Biochemist: Which surface does this 69-residue minibinder cover on its target, an SRPBCC family protein? Here are the sequences.

Target: MPVTVTTRIAAAPEAVWDLVADITRMGQWSPETTRCRWLTEPPGPRVGARFTGANAHRGRRWRTVCTVVAADRGREFSFDVVGAGFLAVARWTYTFRPVDGGCEVTETYTDRRGPALKLFGIAALGITDRDAHNRRTMTETLARLRAAAQA

Starting binder: SKDNVTLAEFKAERDDFMARMKKAIDYTEEYGDLNDTDIRDDYLMAKEIYNYLDALTVEQLYALFVKYN

Structure prediction before any mutation:
């Protein structure tokens, strides 16, 4: 079942979308992703573009490769995540809806891991309740995004 | 889903995952540039995953999977 969190940000939907879609800044909002860079030339948020993410949690580090599956400025940004070159991990989706005085941003995580990778998350990363963990990190991501967008 | 995976299904997925992971680890040990930090970090994570799964029986792993999923 997907995990969804929502927040309101006092900024135009397109401005918030531009922050999210600039994946090179993802380390500023994500508690686990430390930095990202585009793999596809020219760099930029478009369907089919790929980027890498460097990730860290509890002293473990790993790299992911992500593929943009939606890039509708001011409305949606979404990408698929693969680890170790073949391990499906997740789909992340950000939707943006105009509201009075700003934007309602919804972050959705869809888990694509198989049983073995799920079990490693418990054993090595200490994540015994994945949904609760994801809600905490996603809430923090949106809080940091809001702070940046409203600065 | 939290209740849909049988021991047999879990074992099949775990065995396939371990075989594929072992091939990737072995390839990196033979041909990988371990001075590249990205390659080394992925390799060390893959080894940690593999070693954890290899250290327990499939029944022990299944019991943990059921407990936490």
């Amino acid at each position: 079942m997907p995990v969804t969190v929502t927040t309101r940000i006092a900024a135009a939907p397109e401005a918030v979308w531009d922050l999210v879609a600039d994946i090179t800044r993802m380390g500023q909002w994500s508690p686990e992703t430390t930095r990202c860079r585009w793999l596809t030339e020219p760099p930029g948020p478009r369907v089919g573009a790929r980027f890498t993410g460097a990730n860290a949690h509890r002293g473990r580090r790993w790299r992911t490769v992500c593929t943009v599956v939606a890039a509708d400025r001011g409305r949606e940004f979404s990408f698929d995540v693969v680890g170790a070159g073949f391990l499906a991990v997740a789909r992340w989706t950000y939707t943006f809806r105009p509201v009075d005085g700003g934007c309602e941003v919804t972050e959705t995580y869809t888990d694509r891991r198989g049983p073995a990778l799920k079990l490693f998350g418990i054993a090595a990363l200490g994540i015994t309740d994945r949904d609760a963990h994801n809600r905490r990190t996603m809430t923090e991501t949106l809080a940091r995004l809001r702070a940046a967008a409203q600065a | 889903s939290k209740d849909n995976v049988t021991l047999a299904e879990f074992k099949a997925e775990r065995d396939d995952f371990m075989a594929r992971m072992k091939k990737a680890i072995d390839y990196t040990e033979e041909y990988g540039d371990l001075n590249d930090t990205d390659i080394r970090d992925d390799y060390l994570m893959a080894k940690e995953i593999y070693n954890y799964l290899d250290a327990l029986t499939v029944e022990q792993l299944y019991a943990l999977f059921v407990k936490y999923n």

Structural biologist: Its three helices cover a largely hydrophobic patch, formed by the target helix from P115 to A123 and nearby F86 and L87. Target R60, R61 and R63 make a positively charged edge. All the structures and binding changes here are computed predictions, not measurements.

Biochemist: The first step mutates M to L at position 21 in binder helix 1, where methionine rests against target F86 and L87. What happens?

Structural biologist: Predicted affinity rises, making this the incumbent, the best design so far and the basis for the next step. Leucine only grazes those residues, while binder F17 gains target L117 and binder D38 forms a salt bridge with target R37. The shorter side chain may let its neighbours settle better.

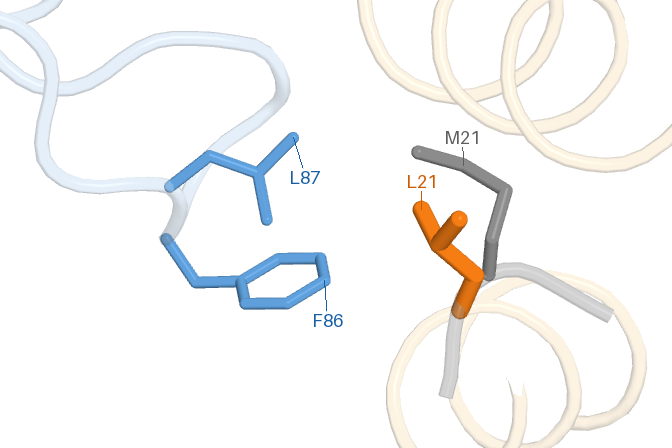
M to L at position 21 beside target F86 and L87, with the old side chain gray, the new one orange and target residues blue. These views use one predicted model apiece and draw its polar contacts as dashes; the text counts only contacts that most of the models share.

Biochemist: What about I to Y at position 49, in helix 2? The isoleucine touches target F120.

Structural biologist: Predicted affinity falls, so isoleucine stays. Tyrosine contacts target A116, L119 and F120 and adds backbone hydrogen bonds, but contacts elsewhere rearrange, including loss of the bridge to target R37. Its bulk may shift the binder.

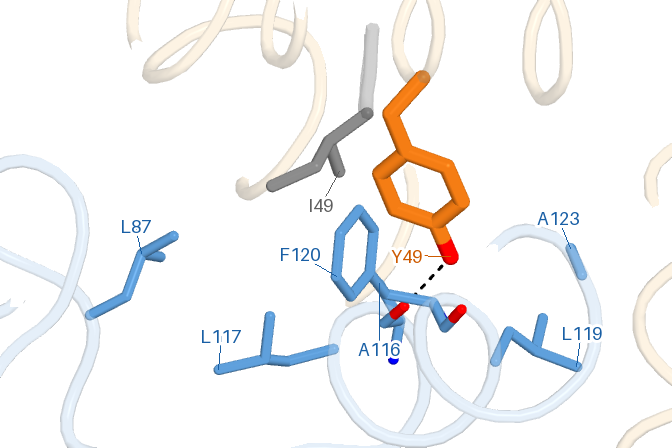
I to Y at position 49, with target A116, L119 and F120.

Biochemist: And F to L at position 17, where the helix 1 ring meets target L87, A116 and L117?

Structural biologist: Predicted affinity is much higher, and this becomes the incumbent. Leucine keeps those partners, while binder V5, F10 and L21 gain contact with target P115, A116 and F86, respectively. Removing the ring probably lets the helix sit closer.

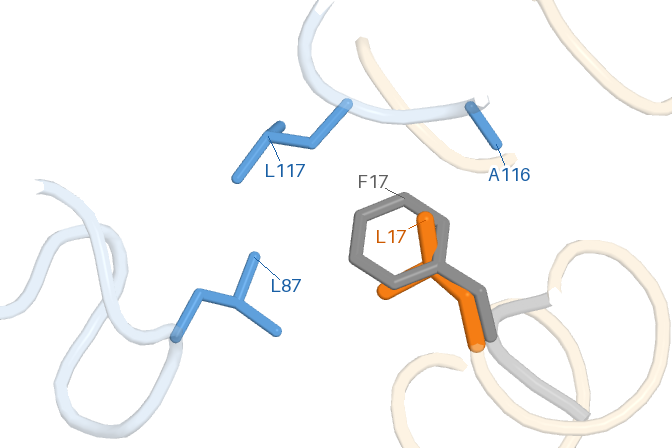
F to L at position 17, with target L87, A116 and L117.

Biochemist: Binder D41, in helix 2, lies against target R63. What does D to A at position 41 do?

Structural biologist: The predicted effect is neutral, and the incumbent stands. Alanine touches the same arginine, suggesting that this charge is dispensable.

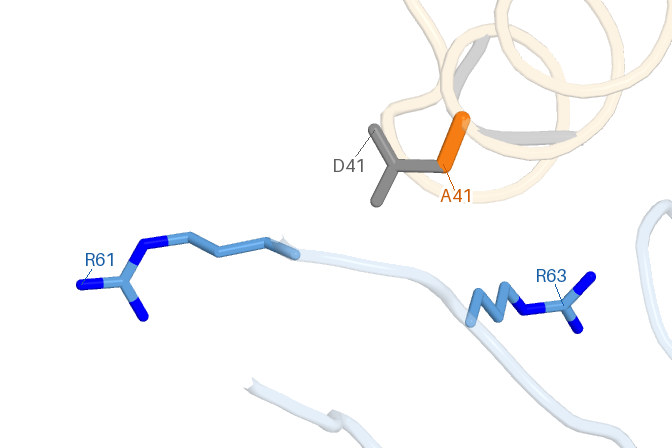
D to A at position 41, with target R61 and R63.

Biochemist: Next come E to D at position 13, D to E at position 41 and A to G at position 63. Binder E13 touches target G114 and P115 and hydrogen-bonds to the A116 backbone. Binder D41 meets target R63, and A63, in binder helix 3, has no steady partner.

Structural biologist: The predicted effect is positive, and all three are carried forward. D13 keeps the glutamate's contacts, E41 only brushes the arginine, and G63 still has no partner. Binder D42 gains target G85, and binder F65 gains target L119. The fit may be closer, but no single mutation can take the credit.

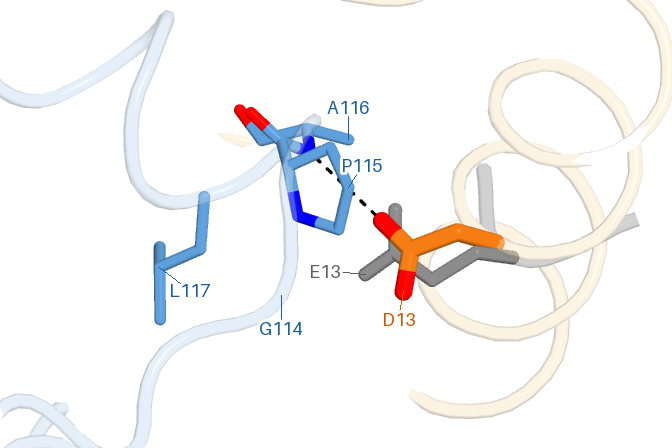
E to D at position 13, with target G114, P115 and A116.

Biochemist: How about E to D at position 48? That helix 2 glutamate pairs with target R60 and touches F120.

Structural biologist: Predicted affinity is about the same, so glutamate stays. Aspartate keeps the ring contact but loses the salt bridge, which apparently contributes little.

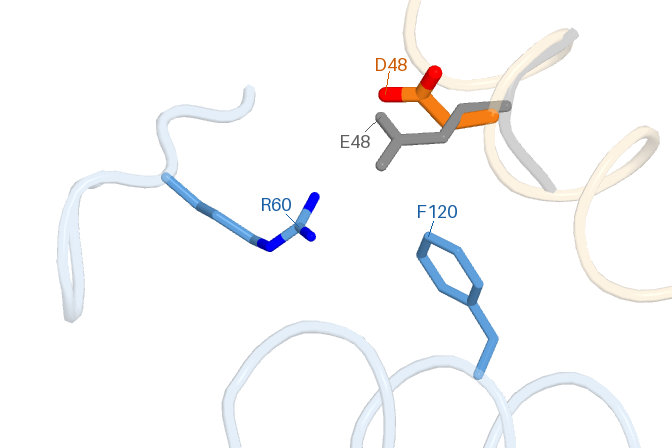
E to D at position 48, with target R60 and F120.

Biochemist: Take D to Q at position 38, L to V at position 64 and F to W at position 65. The helix 2 aspartate bridges target R37 and R63. Both helix 3 residues touch target L119, and the phenylalanine also meets P115.

Structural biologist: Predicted affinity is lower, and none is kept. Q38 trades its salt bridges for a hydrogen bond to target T52, and binder D42 loses its bridge to target R63. V64 keeps its contact, while W65 exchanges target L119 for K118. Lost charge pairing is a plausible cause, though it isn't isolated here.

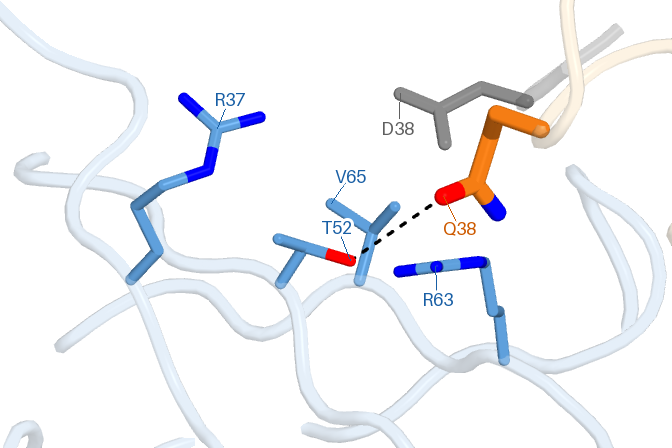
D to Q at position 38, with target R37, T52 and R63.

Biochemist: What of R to K at position 20, E to A at position 30 and Y to F at position 52? The arginine touches target F86, the glutamate has no steady partner, and the tyrosine covers target L119, F120 and A123.

Structural biologist: Predicted affinity hardly moves, leaving the incumbent in place. K20 and F52 preserve those contacts, as suits conservative replacements, and A30 makes none. Binder D3 loses its bridge to target K118 at no apparent cost.

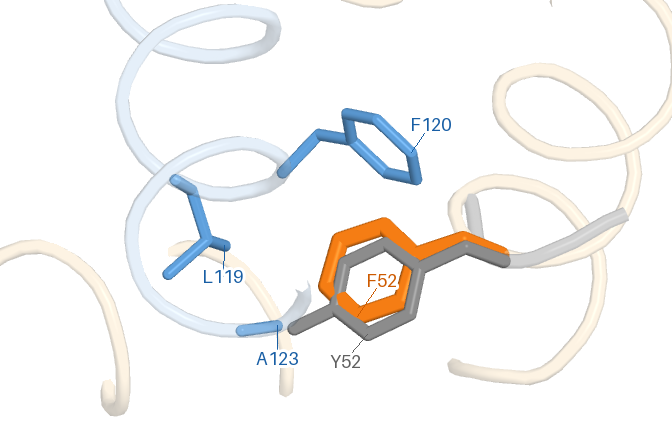
Y to F at position 52, with target L119, F120 and A123.

Biochemist: Now helix 1 takes R to I at position 14, L to F at position 17 and L to I at position 21. The old residues touch target A116, the L87/A116/L117 cluster and F86, respectively.

Structural biologist: Predicted affinity falls sharply, and the set is dropped. Both isoleucines keep their partners, but F17 loses target L117, and binder V5, F10 and D13 each lose a contact around target P115. The ring may push the helix away, consistent with the earlier comparison at 17, although the isoleucines could contribute.

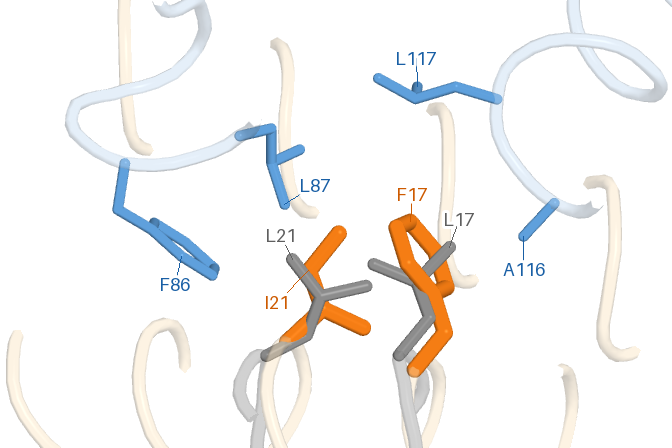
L to F at position 17 and L to I at position 21, with target F86, L87, A116 and L117.

Biochemist: And D to Y at position 42? This helix 2 aspartate bridges target R63 and lies against A84 and G85.

Structural biologist: The predicted effect is negative, so aspartate remains. Tyrosine keeps target A84 and G85 but loses R63. A neutral ring probably cannot replace a carboxylate beside that arginine.

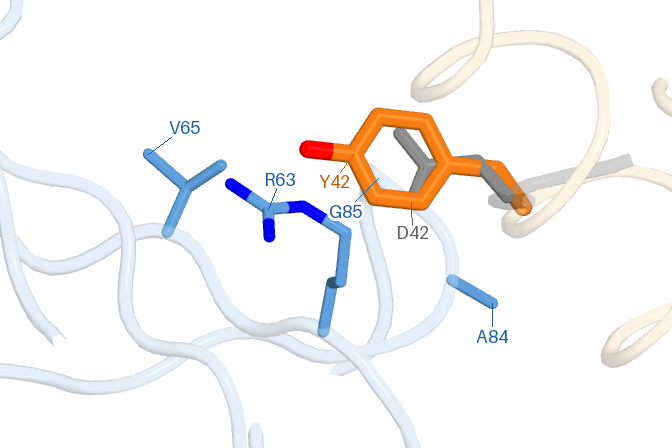
D to Y at position 42, with target R63, A84 and G85.

Biochemist: Binder F65 rests on target P115 and L119. What follows from F to L at position 65?

Structural biologist: There is little change in predicted affinity, and the incumbent stays. Leucine scarcely reaches either residue, so close packing here seems optional.

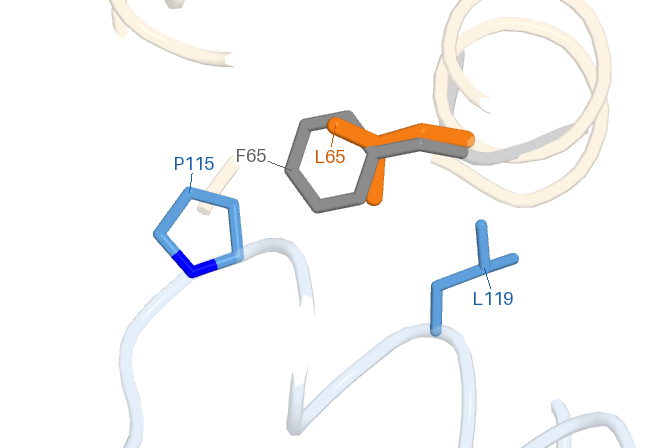
F to L at position 65, with target P115 and L119.

Biochemist: What about Y to Q at position 68, where helix 3 meets target I122 and T128?

Structural biologist: Predicted affinity holds level, and tyrosine is retained. Glutamine keeps only target I122, suggesting that the other contact matters little.

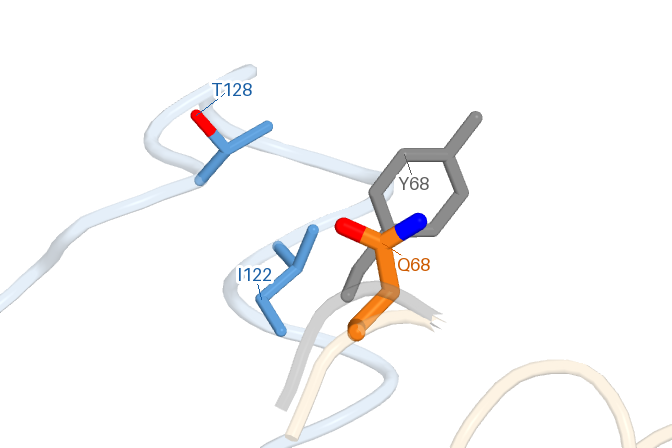
Y to Q at position 68, with target I122 and T128.

Biochemist: Consider N to D at position 51, Y to F at position 52 and L to F at position 53, all in helix 2. The asparagine has no steady partner, the tyrosine covers target L119, F120 and A123, and the leucine touches target A116.

Structural biologist: Together their predicted effect is neutral, and none is adopted. D51 stays out of contact and F52 keeps its partners. F53 adds target F120 while binder I49 loses target L117, perhaps an even trade.

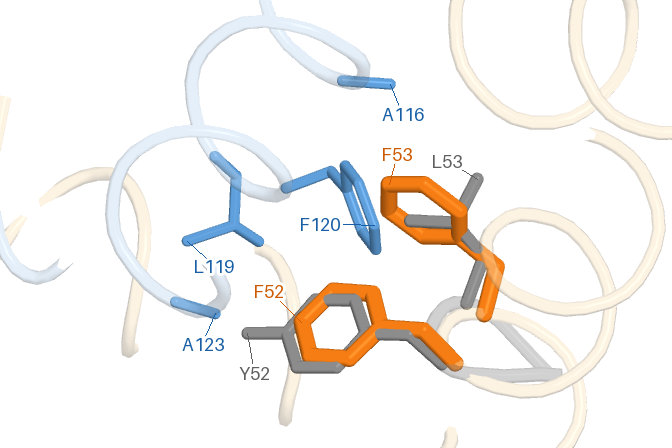
Y to F at position 52 and L to F at position 53, with target A116, L119, F120 and A123.

Biochemist: And Y to F at position 52 alone, starting from those same contacts?

Structural biologist: Predicted affinity is essentially unchanged, as is the incumbent. Phenylalanine covers the same patch, so the hydroxyl appears unnecessary.

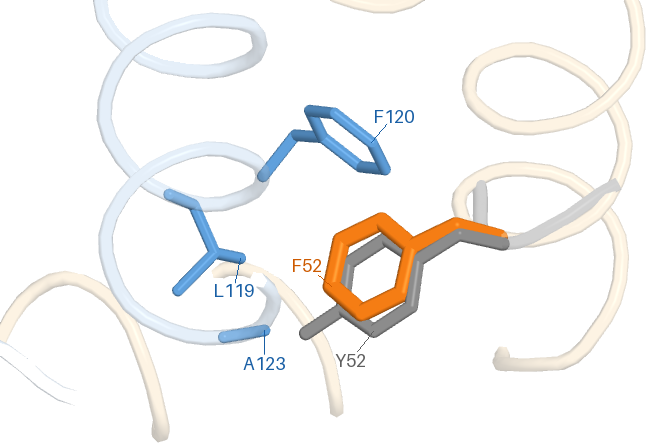
Y to F at position 52, beside target L119, F120 and A123.

Biochemist: What does K to L at position 22 do? That helix 1 lysine has no lasting target contact.

Structural biologist: Predicted affinity stays put, and lysine remains. Leucine makes no steady contact either, which probably explains it.

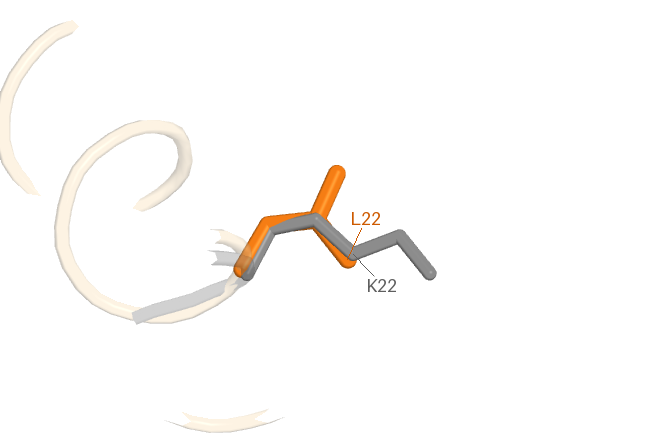
K to L at position 22, with no target residue near enough to draw.

Biochemist: Another step combines L to M at position 21, A to P at position 46 and I to V at position 49. The leucine touches target F86, the alanine grazes target A84, and the isoleucine meets target L117 and F120.

Structural biologist: Predicted affinity is much lower, so the incumbent holds. M21 adds target L87, P46 presses against target A84, and V49 keeps its partners, while binder L17 loses target L87. Proline may distort helix 2, though methionine is already disfavored at 21 and the causes cannot be separated.

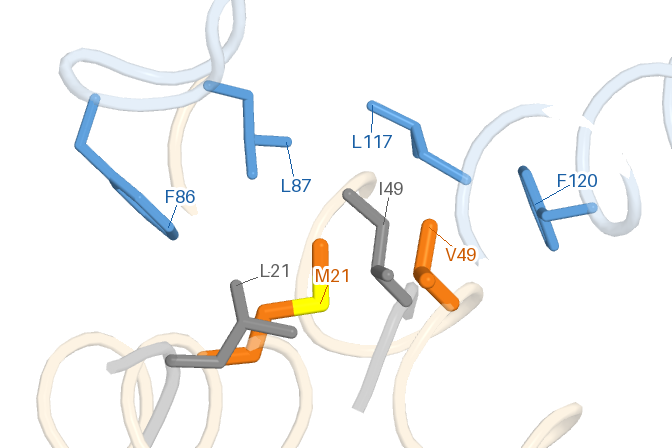
I to V at position 49 and L to M at position 21, with target F86, L87, L117 and F120.

Biochemist: How about D to L at position 3, A to Y at position 24 and A to M at position 46? The loop aspartate bridges target K118, and the alanines touch target F86 and, lightly, A84, respectively.

Structural biologist: The predicted effect is strongly negative, and all three are discarded. L3 loses the bridge, Y24 stays against target F86, and M46 reaches target A84 and L87. Binder L17 loses target L87, and binder D38 loses target R37. Crowding by the larger side chains is plausible, but no mutation is isolated.

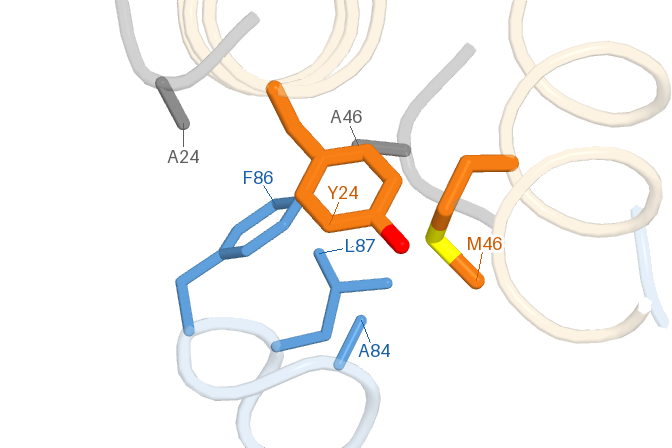
A to M at position 46 and A to Y at position 24, with target A84, F86 and L87.

Biochemist: And L to T at position 17, where leucine sits among target L87, A116 and L117?

Structural biologist: Predicted affinity is about equal, and leucine stays. Threonine only skims target L87 and A116, while binder L21 picks up L87. Avoiding bulk here may matter more than maximizing hydrophobic contact.

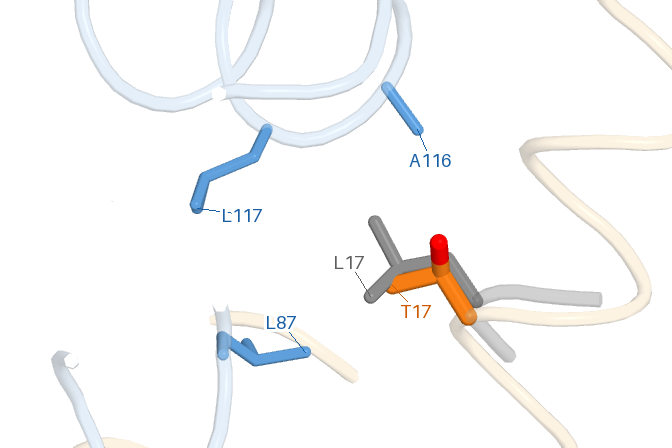
L to T at position 17, with target L87, A116 and L117.

Biochemist: Which design comes out best overall?

Structural biologist: The incumbent carrying D13, L17, L21, E41 and G63, whose predicted affinity is much higher than the starting binder's. Its modelled interface is confident, and its sequence is: SKDNVTLAEFKADRDDLMARLKKAIDYTEEYGDLNDTDIREDYLMAKEIYNYLDALTVEQLYGLFVKYN

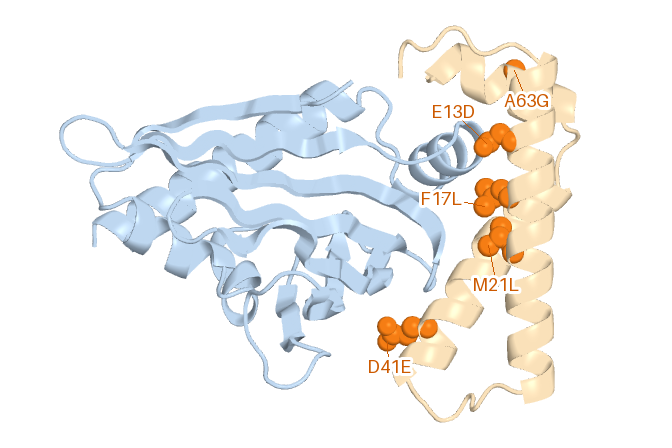
The whole final complex, with the target pale blue, the binder pale orange and side chains that differ from the start as orange spheres.

Biochemist: So what does this target want from a binder?

Structural biologist: The predictions favor modestly sized side chains facing target F86, L87 and A116: leucine at binder position 21, and leucine or threonine at 17. They favor aspartates at 38 and 42 facing target R37 and R63, with the clearer evidence at 42. Binder I49 and either tyrosine or phenylalanine at 52 cover the patch around target F120, while binder D13 hydrogen-bonds to the target helix's backbone. Binder positions 22, 41, 48, 65 and 68 tolerate the single replacements tried.

The predictions argue against phenylalanine at 17 and tyrosine at 42 or 49. Less certainly, since those mutations come in combinations, they also disfavor proline at 46 and large side chains replacing the alanines at 24 and 46.